Scientist: An arginine stands out on a strand of our target, NADH dehydrogenase subunit E from Roseobacteraceae, just before a glycine-rich turn. The binder is an antibody Fv, numbered sequentially along each chain.

Target: MKRMMAAASAGLVLTLGACIAPPEGVNPEDVQEYKLAAASIGCEMATEADFQPVELQAGLTREQSTGITSYLLSKGEAERLPGGGVKLTTGACS

Starting design: VH: QVQLVQSGAEVKKPGASVKVSCKAFGYFFAIGEIHWVRQAPGQGLEWVGWIFPLDGYTNYAQKFQGRVTMTRDTSISTAYMELSRLRSDDTAVYYCARLSNKPVPDAIWGQGTMVTVSS VL: DIQMTQSPSSVSASVGDRVTIACRASESIDDYLNWYQQRPGKAPQLLIYAASNLASGVPSRFSGSGSGTDFTLTINSLQPEDFATYYCQQSYSTPLTFGGGTKLEIK

Modelled complex:
């Protein structure tokens, strides 16, 4: 199945009020850059200090990175870490 | 400074609902679990549940399933706990807490919110 | 659910004494065990995390040990400010559970 994370909004519209798409201004390339940046630091973002280099490398705001992370969680391409933070489980992080 | 600040004390009648707020300062709210723990007068600590603010995922203790709702608004770094169909044995201090089971030595508790349920 | 059994439920001791508090989990929780201090009218405060690590700002007279199911909090050279209730808490799995507490009274 091709990754259509930015374009997958049609199937997610069926769940009213859910966070089912990346935030405005995030395209498929931004999502891909986010994943690559996360992989470059070891796939786990447990603290704010882990998010900062990912955001800088991918050219994303905190709001955009948070929205992409929520989107990836909803698709099962990331998981919540016990005690806080997230781990990507897709692409180079699989 | 990392800090959790809760809403003020509430007095409720049986059958009502209460919504307690917990505002976070000094850290990236979205990625920190927020746990809710209560303590009846003279009693020990009882876990109610938790929320992951980033995506709103929740997990509730079985005892509270169906009566508790945890939500958040990440734009104002605030978590909420609503407990419905209150009974007198829900009288307790309700704490929000950033609990840690990792080597992150900043587990922080809010100051607590007294909820009194009486006729 | 993982049950936490804490003993004793209360202890009375003098300034300068060494006090130990035990906590037992109903199944292995590795080192996922925290200790909290709660002073009257106050929220709990973290003392020890991951069984043996001192939280920031906690005096070195506090120490924790154990793994698996049996854990101990030790207070060396008890001070007047140590009057409080102490709780253990497992963070291995939800629901998170607490010991019943140990009330420490200073003679």
């Amino acid at each position: 199945m091709k990754r259509m994370m930015a374009a997958a909004s049609a199937g997610l519209v069926l769940t009213l009020g859910a966070c089912i798409a990346p935030p405005e201004g995030v395209n498929p390339e931004d999502v891909q850059e986010y994943k690559l940046a996360a992989a470059s630091i070891g796939c786990e973002m447990a603290t704010e200090a882990d998010f900062q280099p990912v955001e800088l490398q991918a050219g994303l705001t905190r709001e955009q990175s948070t929205g992409i992370t929520s989107y990836l969680l909803s698709k099962g391409e990331a998981e919540r870490l016990p005690g806080g933070g997230v781990k990507l489980t897709t692409g180079a992080c699989s | 400074q990392v800090q959790l600040v809760q809403s003020g004390a509430e007095v409720k009648k049986p059958g009502a609902s209460v919504k307690v707020s917990c505002k976070a300062f000094g850290y990236f709210f979205a990625i920190g679990e927020i746990h809710w723990v209560r303590q009846a007068p003279g009693q020990g600590l009882e876990w109610v549940g938790w929320i992951f603010p980033l995506d709103g995922y929740t997990n509730y203790a079985q005892k509270f399933q169906g009566r508790v709702t945890m939500t958040r608004d990440t734009s104002i770094s605030t978590a909420y706990m609503e407990l419905s169909r209150l009974r007198s044995d829900d009288t307790a201090v309700y704490y929000c807490a950033r609990l840690s089971n990792k080597p992150v030595p900043d587990a922080i508790w809010g100051q607590g919110t007294m909820v009194t349920v009486s006729s | 659910d993982i049950q936490m059994t804490q003993s004793p439920s209360s202890v009375s001791a003098s300034v300068g004494d060494r006090v130990t508090i035990a906590c037992r989990a109903s199944e292995s929780i590795d080192d996922y065990l925290n200790w909290y201090q709660q002073r009257p009218g106050k929220a709990p405060q973290l003392l020890i995390y991951a069984a043996s690590n001192l939280a920031s700002g906690v005096p070195s007279r506090f120490s924790g040990s154990g793994s698996g199911t049996d854990f101990t909090l030790t207070i060396n050279s008890l001070q007047p400010e140590d009057f409080a209730t102490y709780y253990c808490q497992q963070s291995y799995s939800t629901p998170l559970t607490f010991g019943g507490g140990t009330k420490l009274e200073i003679k």

How do they meet?

Colleague: That arginine, target R80, lies against heavy F52, D55 and Y57, while the first and third heavy loops reach the turn. I label antibody residues heavy or light; unlabelled ones are the target's. Every structure and binding change here is a computed prediction, not a measurement.

Scientist: Which way does affinity move with heavy D55Q?

Colleague: Sharply downward, in the prediction. Heavy D55 touches L73 and forms a salt bridge with R80. With glutamine, no reliable binding arrangement emerges, plausibly because the neutral amide cannot replace that charge.

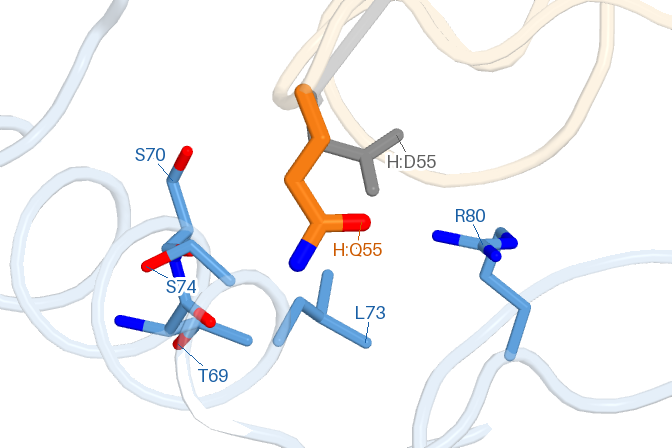
Heavy D55Q near target L73 and R80, with the old side chain gray, the new one orange and target residues blue. Dashes in these pictures mark polar contacts in a single prediction; only those that persist from model to model count as bonds in the text.

Scientist: Would heavy A30S+I31F+E33L strengthen the grip?

Colleague: No, the predicted grip is far weaker. Originally, heavy A30 grazes T66, heavy I31 rests against T47 and F51, and heavy E33 hydrogen-bonds to the G83 backbone. The variant cannot be placed with confidence. Crowding or a lost bond might be responsible, but no swap is isolated.

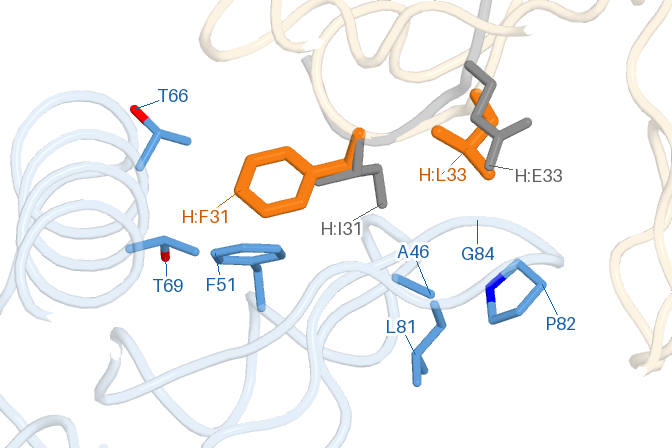
Heavy I31F+E33L near target F51, P82 and G84.

Scientist: Does heavy F52Y improve recognition?

Colleague: No, modelled recognition worsens. Tyrosine keeps the contacts with R80 and V86 and adds a hydrogen bond to the G85 backbone. Perhaps burying its hydroxyl costs more than the bond repays.

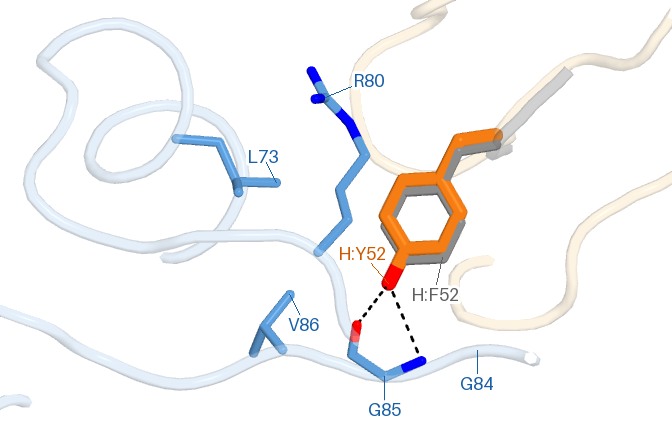
Heavy F52Y beside target R80, G85 and V86.

Scientist: Where does heavy Y57I take affinity?

Colleague: Downward, as computed. Isoleucine still touches R80, but heavy E33 loses its hold on G83. A flat ring may suit arginine's flat charged group better than a branched chain does.

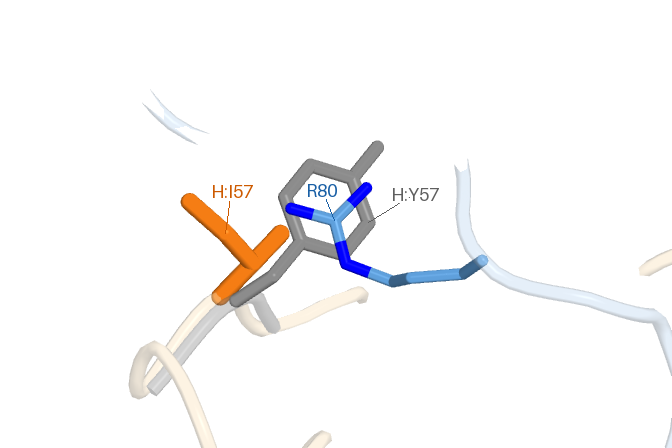
Heavy Y57I beside target R80.

Scientist: Would heavy N101F tighten binding?

Colleague: Yes, predicted binding strengthens, making this the current lead. Phenylalanine gives up asparagine's hydrogen bond to G83 but stays against P82, and its backbone bonds to R3. Heavy E33 also gains a bond to the G84 backbone. Proline's nonpolar ring is a plausible partner for an aromatic face.

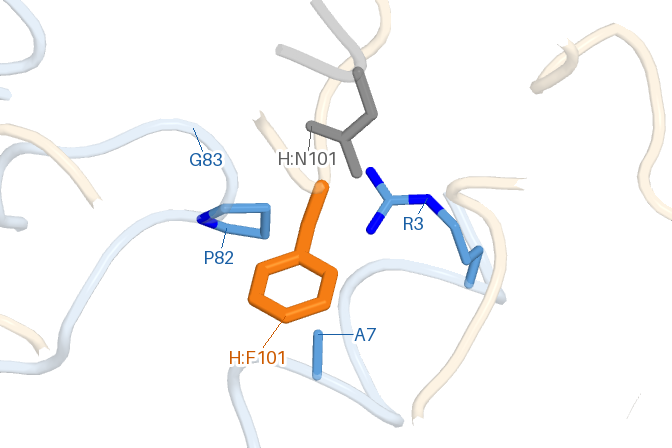
Heavy N101F near target R3, P82 and G83.

Scientist: Is recognition better with heavy Y57T+F101T + light S91D?

Colleague: No, it is predicted to be much worse. These positions lose their respective contacts with R80, P82 and R3, and the antibody shifts. Removing both rings probably matters, though this step cannot separate the swaps.

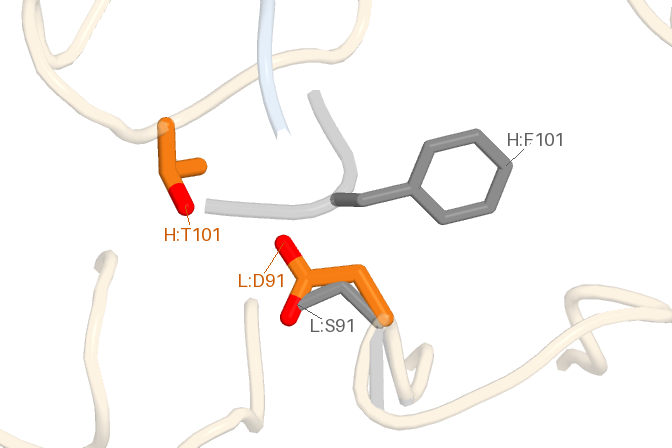
Heavy F101T + light S91D, with no target residue close enough to draw.

Scientist: How does affinity respond to heavy F101W?

Colleague: Predicted affinity falls. Tryptophan covers P82 and G83, but the backbone bond to R3 disappears, as does the bond from heavy E33 to G84. The larger ring may fit the turn less well.

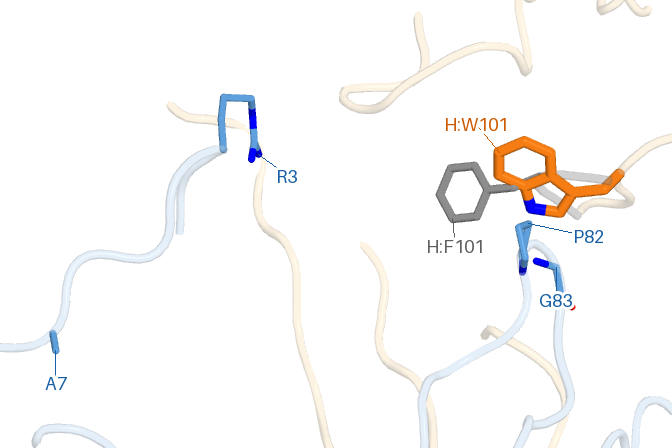
Heavy F101W near target R3, P82 and G83.

Scientist: Would heavy F28N give a firmer hold?

Colleague: No, the modelled hold weakens greatly. Heavy F28 nestles among E48, F51 and R62. With asparagine, the antibody sits differently, and this residue only brushes V26, E63 and Q64. That suggests the ring anchors it against the target's helices.

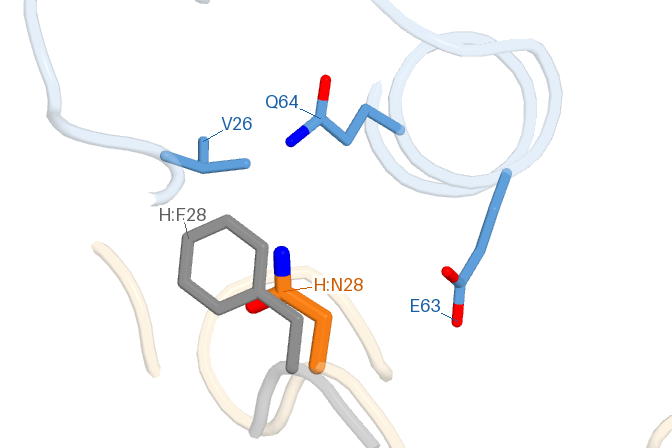
Heavy F28N with target V26, E63 and Q64.

Scientist: Does heavy Y57D help recognition?

Colleague: No, computed recognition is far worse, despite a new salt bridge to R80. Heavy I31 and F52 lose packing against G85, and heavy E33 loses its G84 bond. As with isoleucine, removing the ring seems to loosen the fit at the turn.

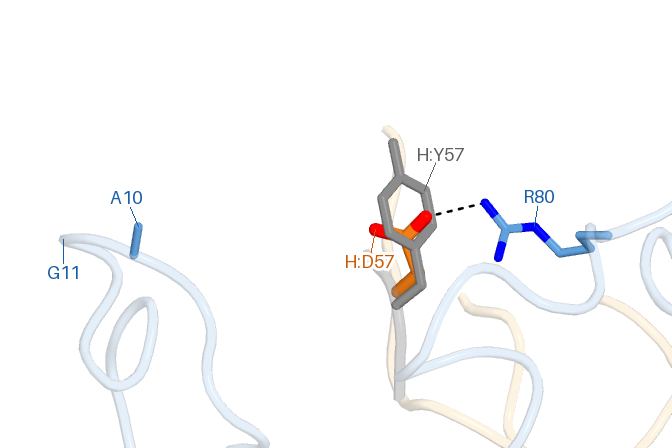
Heavy Y57D near target A10, G11 and R80.

Scientist: Which direction does affinity take with heavy F28N+Y57L+F101S?

Colleague: Steeply downward, by prediction. The rings that meet F51, R80 and P82 are all gone, and no dependable complex emerges. Heavy F28N is damaging alone, so the other swaps' share is unclear.

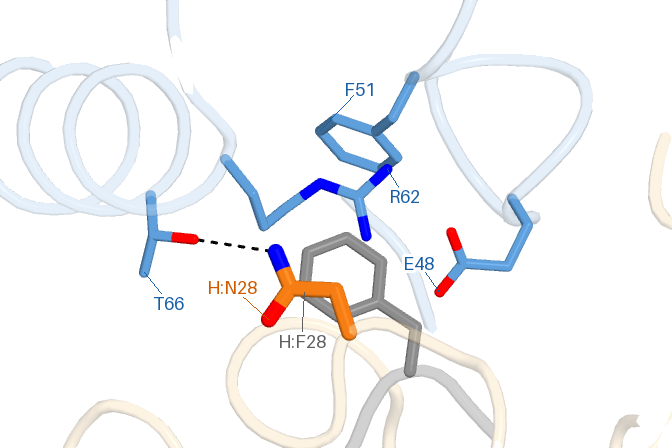
Heavy F28N near target E48, F51 and R62.

Scientist: Would heavy D55M+F101Y + light S91P strengthen binding?

Colleague: No, expected binding is far weaker, and the antibody's placement is uncertain. Methionine cannot keep the salt bridge to R80, a likely contributor, although the new hydroxyl near P82 or proline near R3 could also hurt.

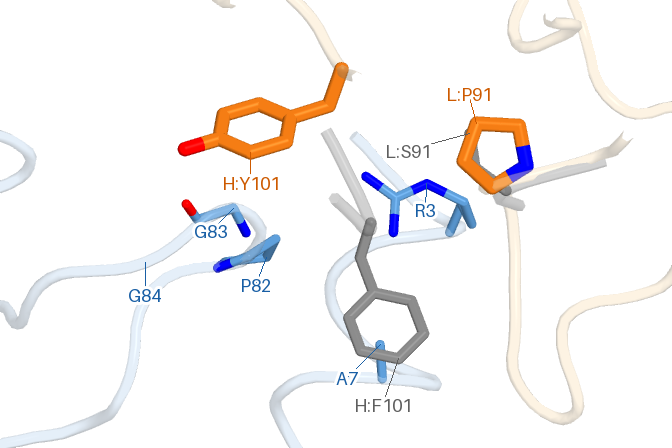
Heavy F101Y + light S91P near target R3, P82 and G83.

Scientist: Does heavy F101N + light S91T+S93N confer better recognition?

Colleague: No, predicted recognition declines. Asparagine only skims P82 and G83, and neither new light residue makes a lasting target contact. This agrees with the earlier preference for heavy F101.

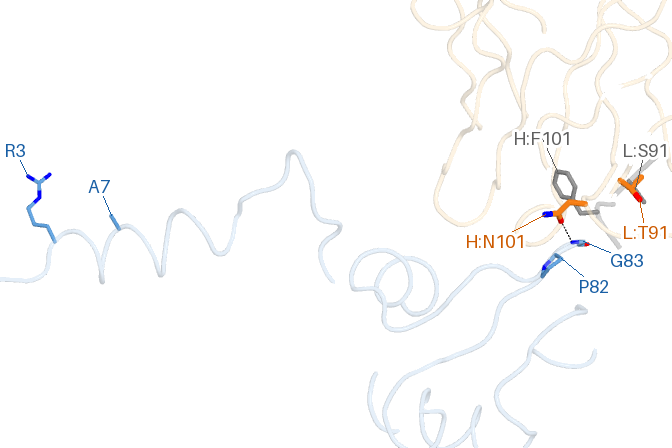
Heavy F101N + light S91T near target R3, P82 and G83.

Scientist: Which way does affinity go with heavy K102P+P103K + light Y32D?

Colleague: Upward, as modelled, and all three join the current lead. Heavy K102 only grazes the target, whereas the new heavy K103 forms a salt bridge with E44. Heavy P102 and light D32 make no stable contact, so light Y32's contacts with M1 and R3 are given up. A better-placed positive charge may explain the gain, but it is not tested alone.

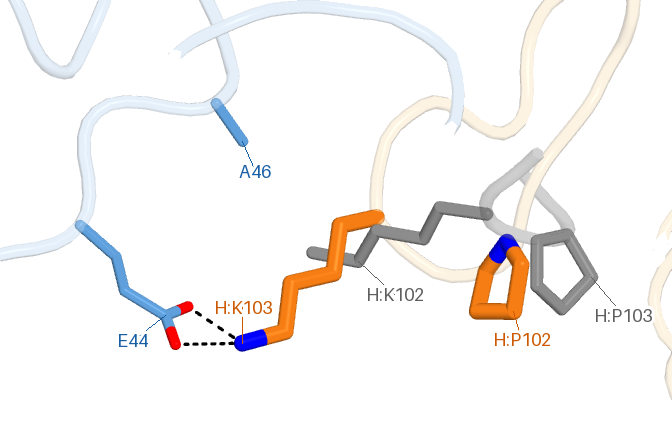
Heavy K102P+P103K near target E44 and A46.

Scientist: Would heavy G32S+E33Q + light T94D firm up the grip?

Colleague: Yes, the predicted grip strengthens, and these swaps are carried forward. Heavy Q33 keeps glutamate's hydrogen bonds to G83, heavy S32 remains marginal, and light D94 stays clear of the target. Heavy F52 gains contact with G85, while heavy V104 loses G83. These small differences do not clearly explain the gain.

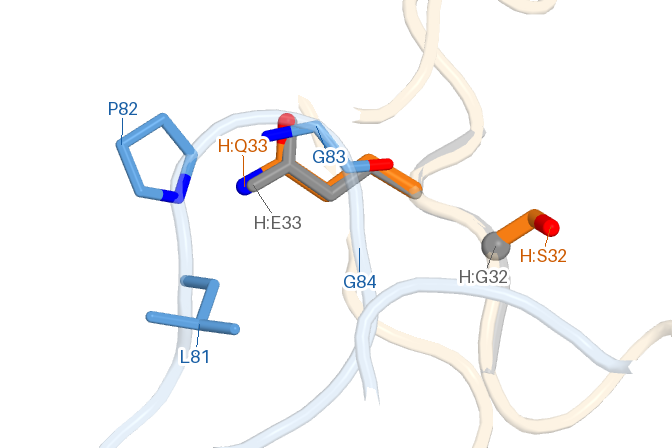
Heavy G32S+E33Q beside target P82, G83 and G84.

Scientist: Does recognition improve with heavy Y27R+D55P+Y57R?

Colleague: No, it deteriorates greatly in the prediction, leaving no trustworthy placement. Heavy Y27 only brushes E48, but the other two positions hold R80. Removing the acid and adding a positive charge there could turn attraction into repulsion, and proline may distort the loop.

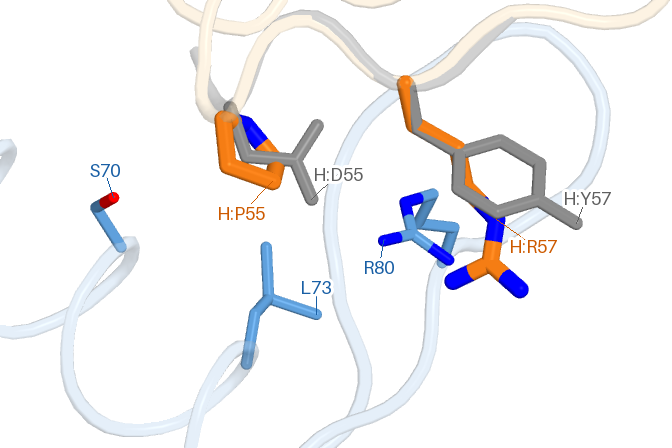
Heavy D55P+Y57R near target S70, L73 and R80.

Scientist: Where does affinity move with heavy D55E?

Colleague: Downward, as computed. Glutamate keeps the L73 contact and R80 salt bridge, but heavy F52 loses touch with L73, G84 and G85. The extra length probably disturbs neighbouring packing.

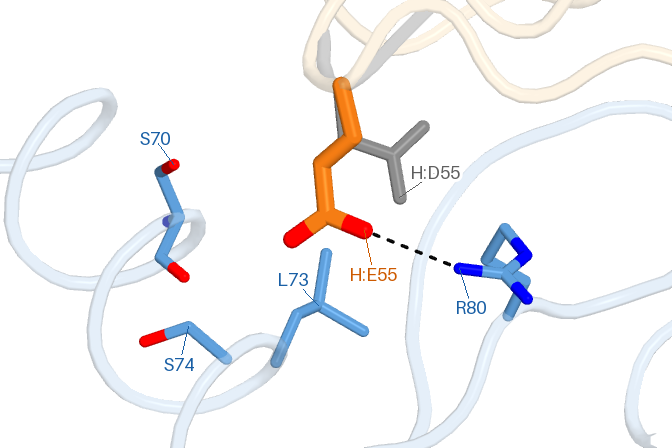
Heavy D55E beside target L73 and R80.

Scientist: Would heavy F28I+Q33Y+F101R strengthen the hold?

Colleague: No, the predicted hold is much weaker. Heavy I28 retains F51 and R62 but loses E48. Heavy Y33 bonds to the backbone of L81 instead of G83, and heavy R101 leaves P82 and bonds to A46 and G84. The antibody shifts, and the new bonds apparently cannot compensate for the altered fit.

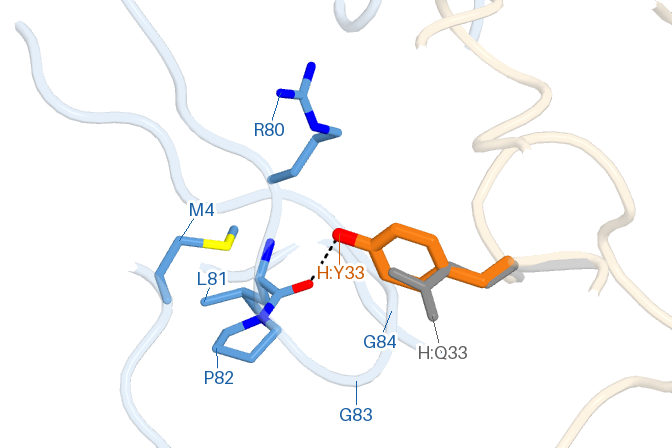
Heavy Q33Y near target L81, P82, G83 and G84.

Scientist: Which design ranks best overall?

Colleague: The one carrying heavy G32S+E33Q+N101F+K102P+P103K + light Y32D+T94D. It is predicted to bind far better than the start, with a confidently modelled interface.

Its sequence: VH: QVQLVQSGAEVKKPGASVKVSCKAFGYFFAISQIHWVRQAPGQGLEWVGWIFPLDGYTNYAQKFQGRVTMTRDTSISTAYMELSRLRSDDTAVYYCARLSFPKVPDAIWGQGTMVTVSS VL: DIQMTQSPSSVSASVGDRVTIACRASESIDDDLNWYQQRPGKAPQLLIYAASNLASGVPSRFSGSGSGTDFTLTINSLQPEDFATYYCQQSYSDPLTFGGGTKLEIK

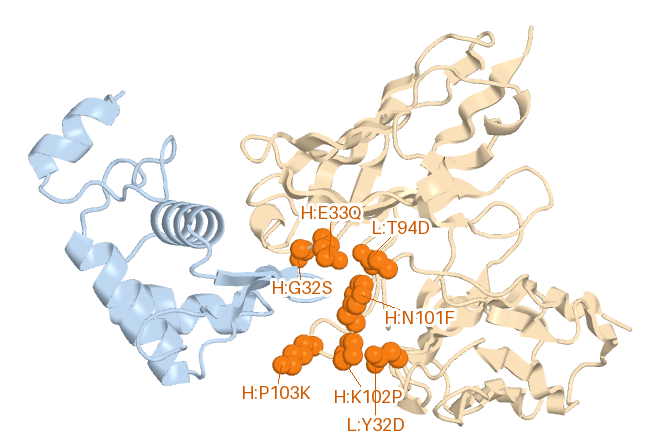
The final complex, with the target pale blue, the binder pale orange and side chains that differ from the start as orange spheres.

Scientist: What does this target want from a binder?

Colleague: The predictions favor an interface carried by the heavy chain. Around R80, they prefer phenylalanine at heavy 52, a short acid at heavy 55 and tyrosine at heavy 57. Phenylalanine also suits heavy 28, against F51 and R62, and heavy 101, against P82.

Heavy I31 and L54 supply nonpolar contacts, though neither is varied alone. Heavy Q33 bonding to G83 and heavy K103 pairing with E44 are favored only as parts of combined swaps.

The predictions argue against removing those rings, enlarging heavy F52 or F101, and neutralizing or lengthening heavy D55. Even an added hydrogen bond or salt bridge can accompany weaker predicted binding, so preserving the fit around R80 and the glycine-rich turn comes first.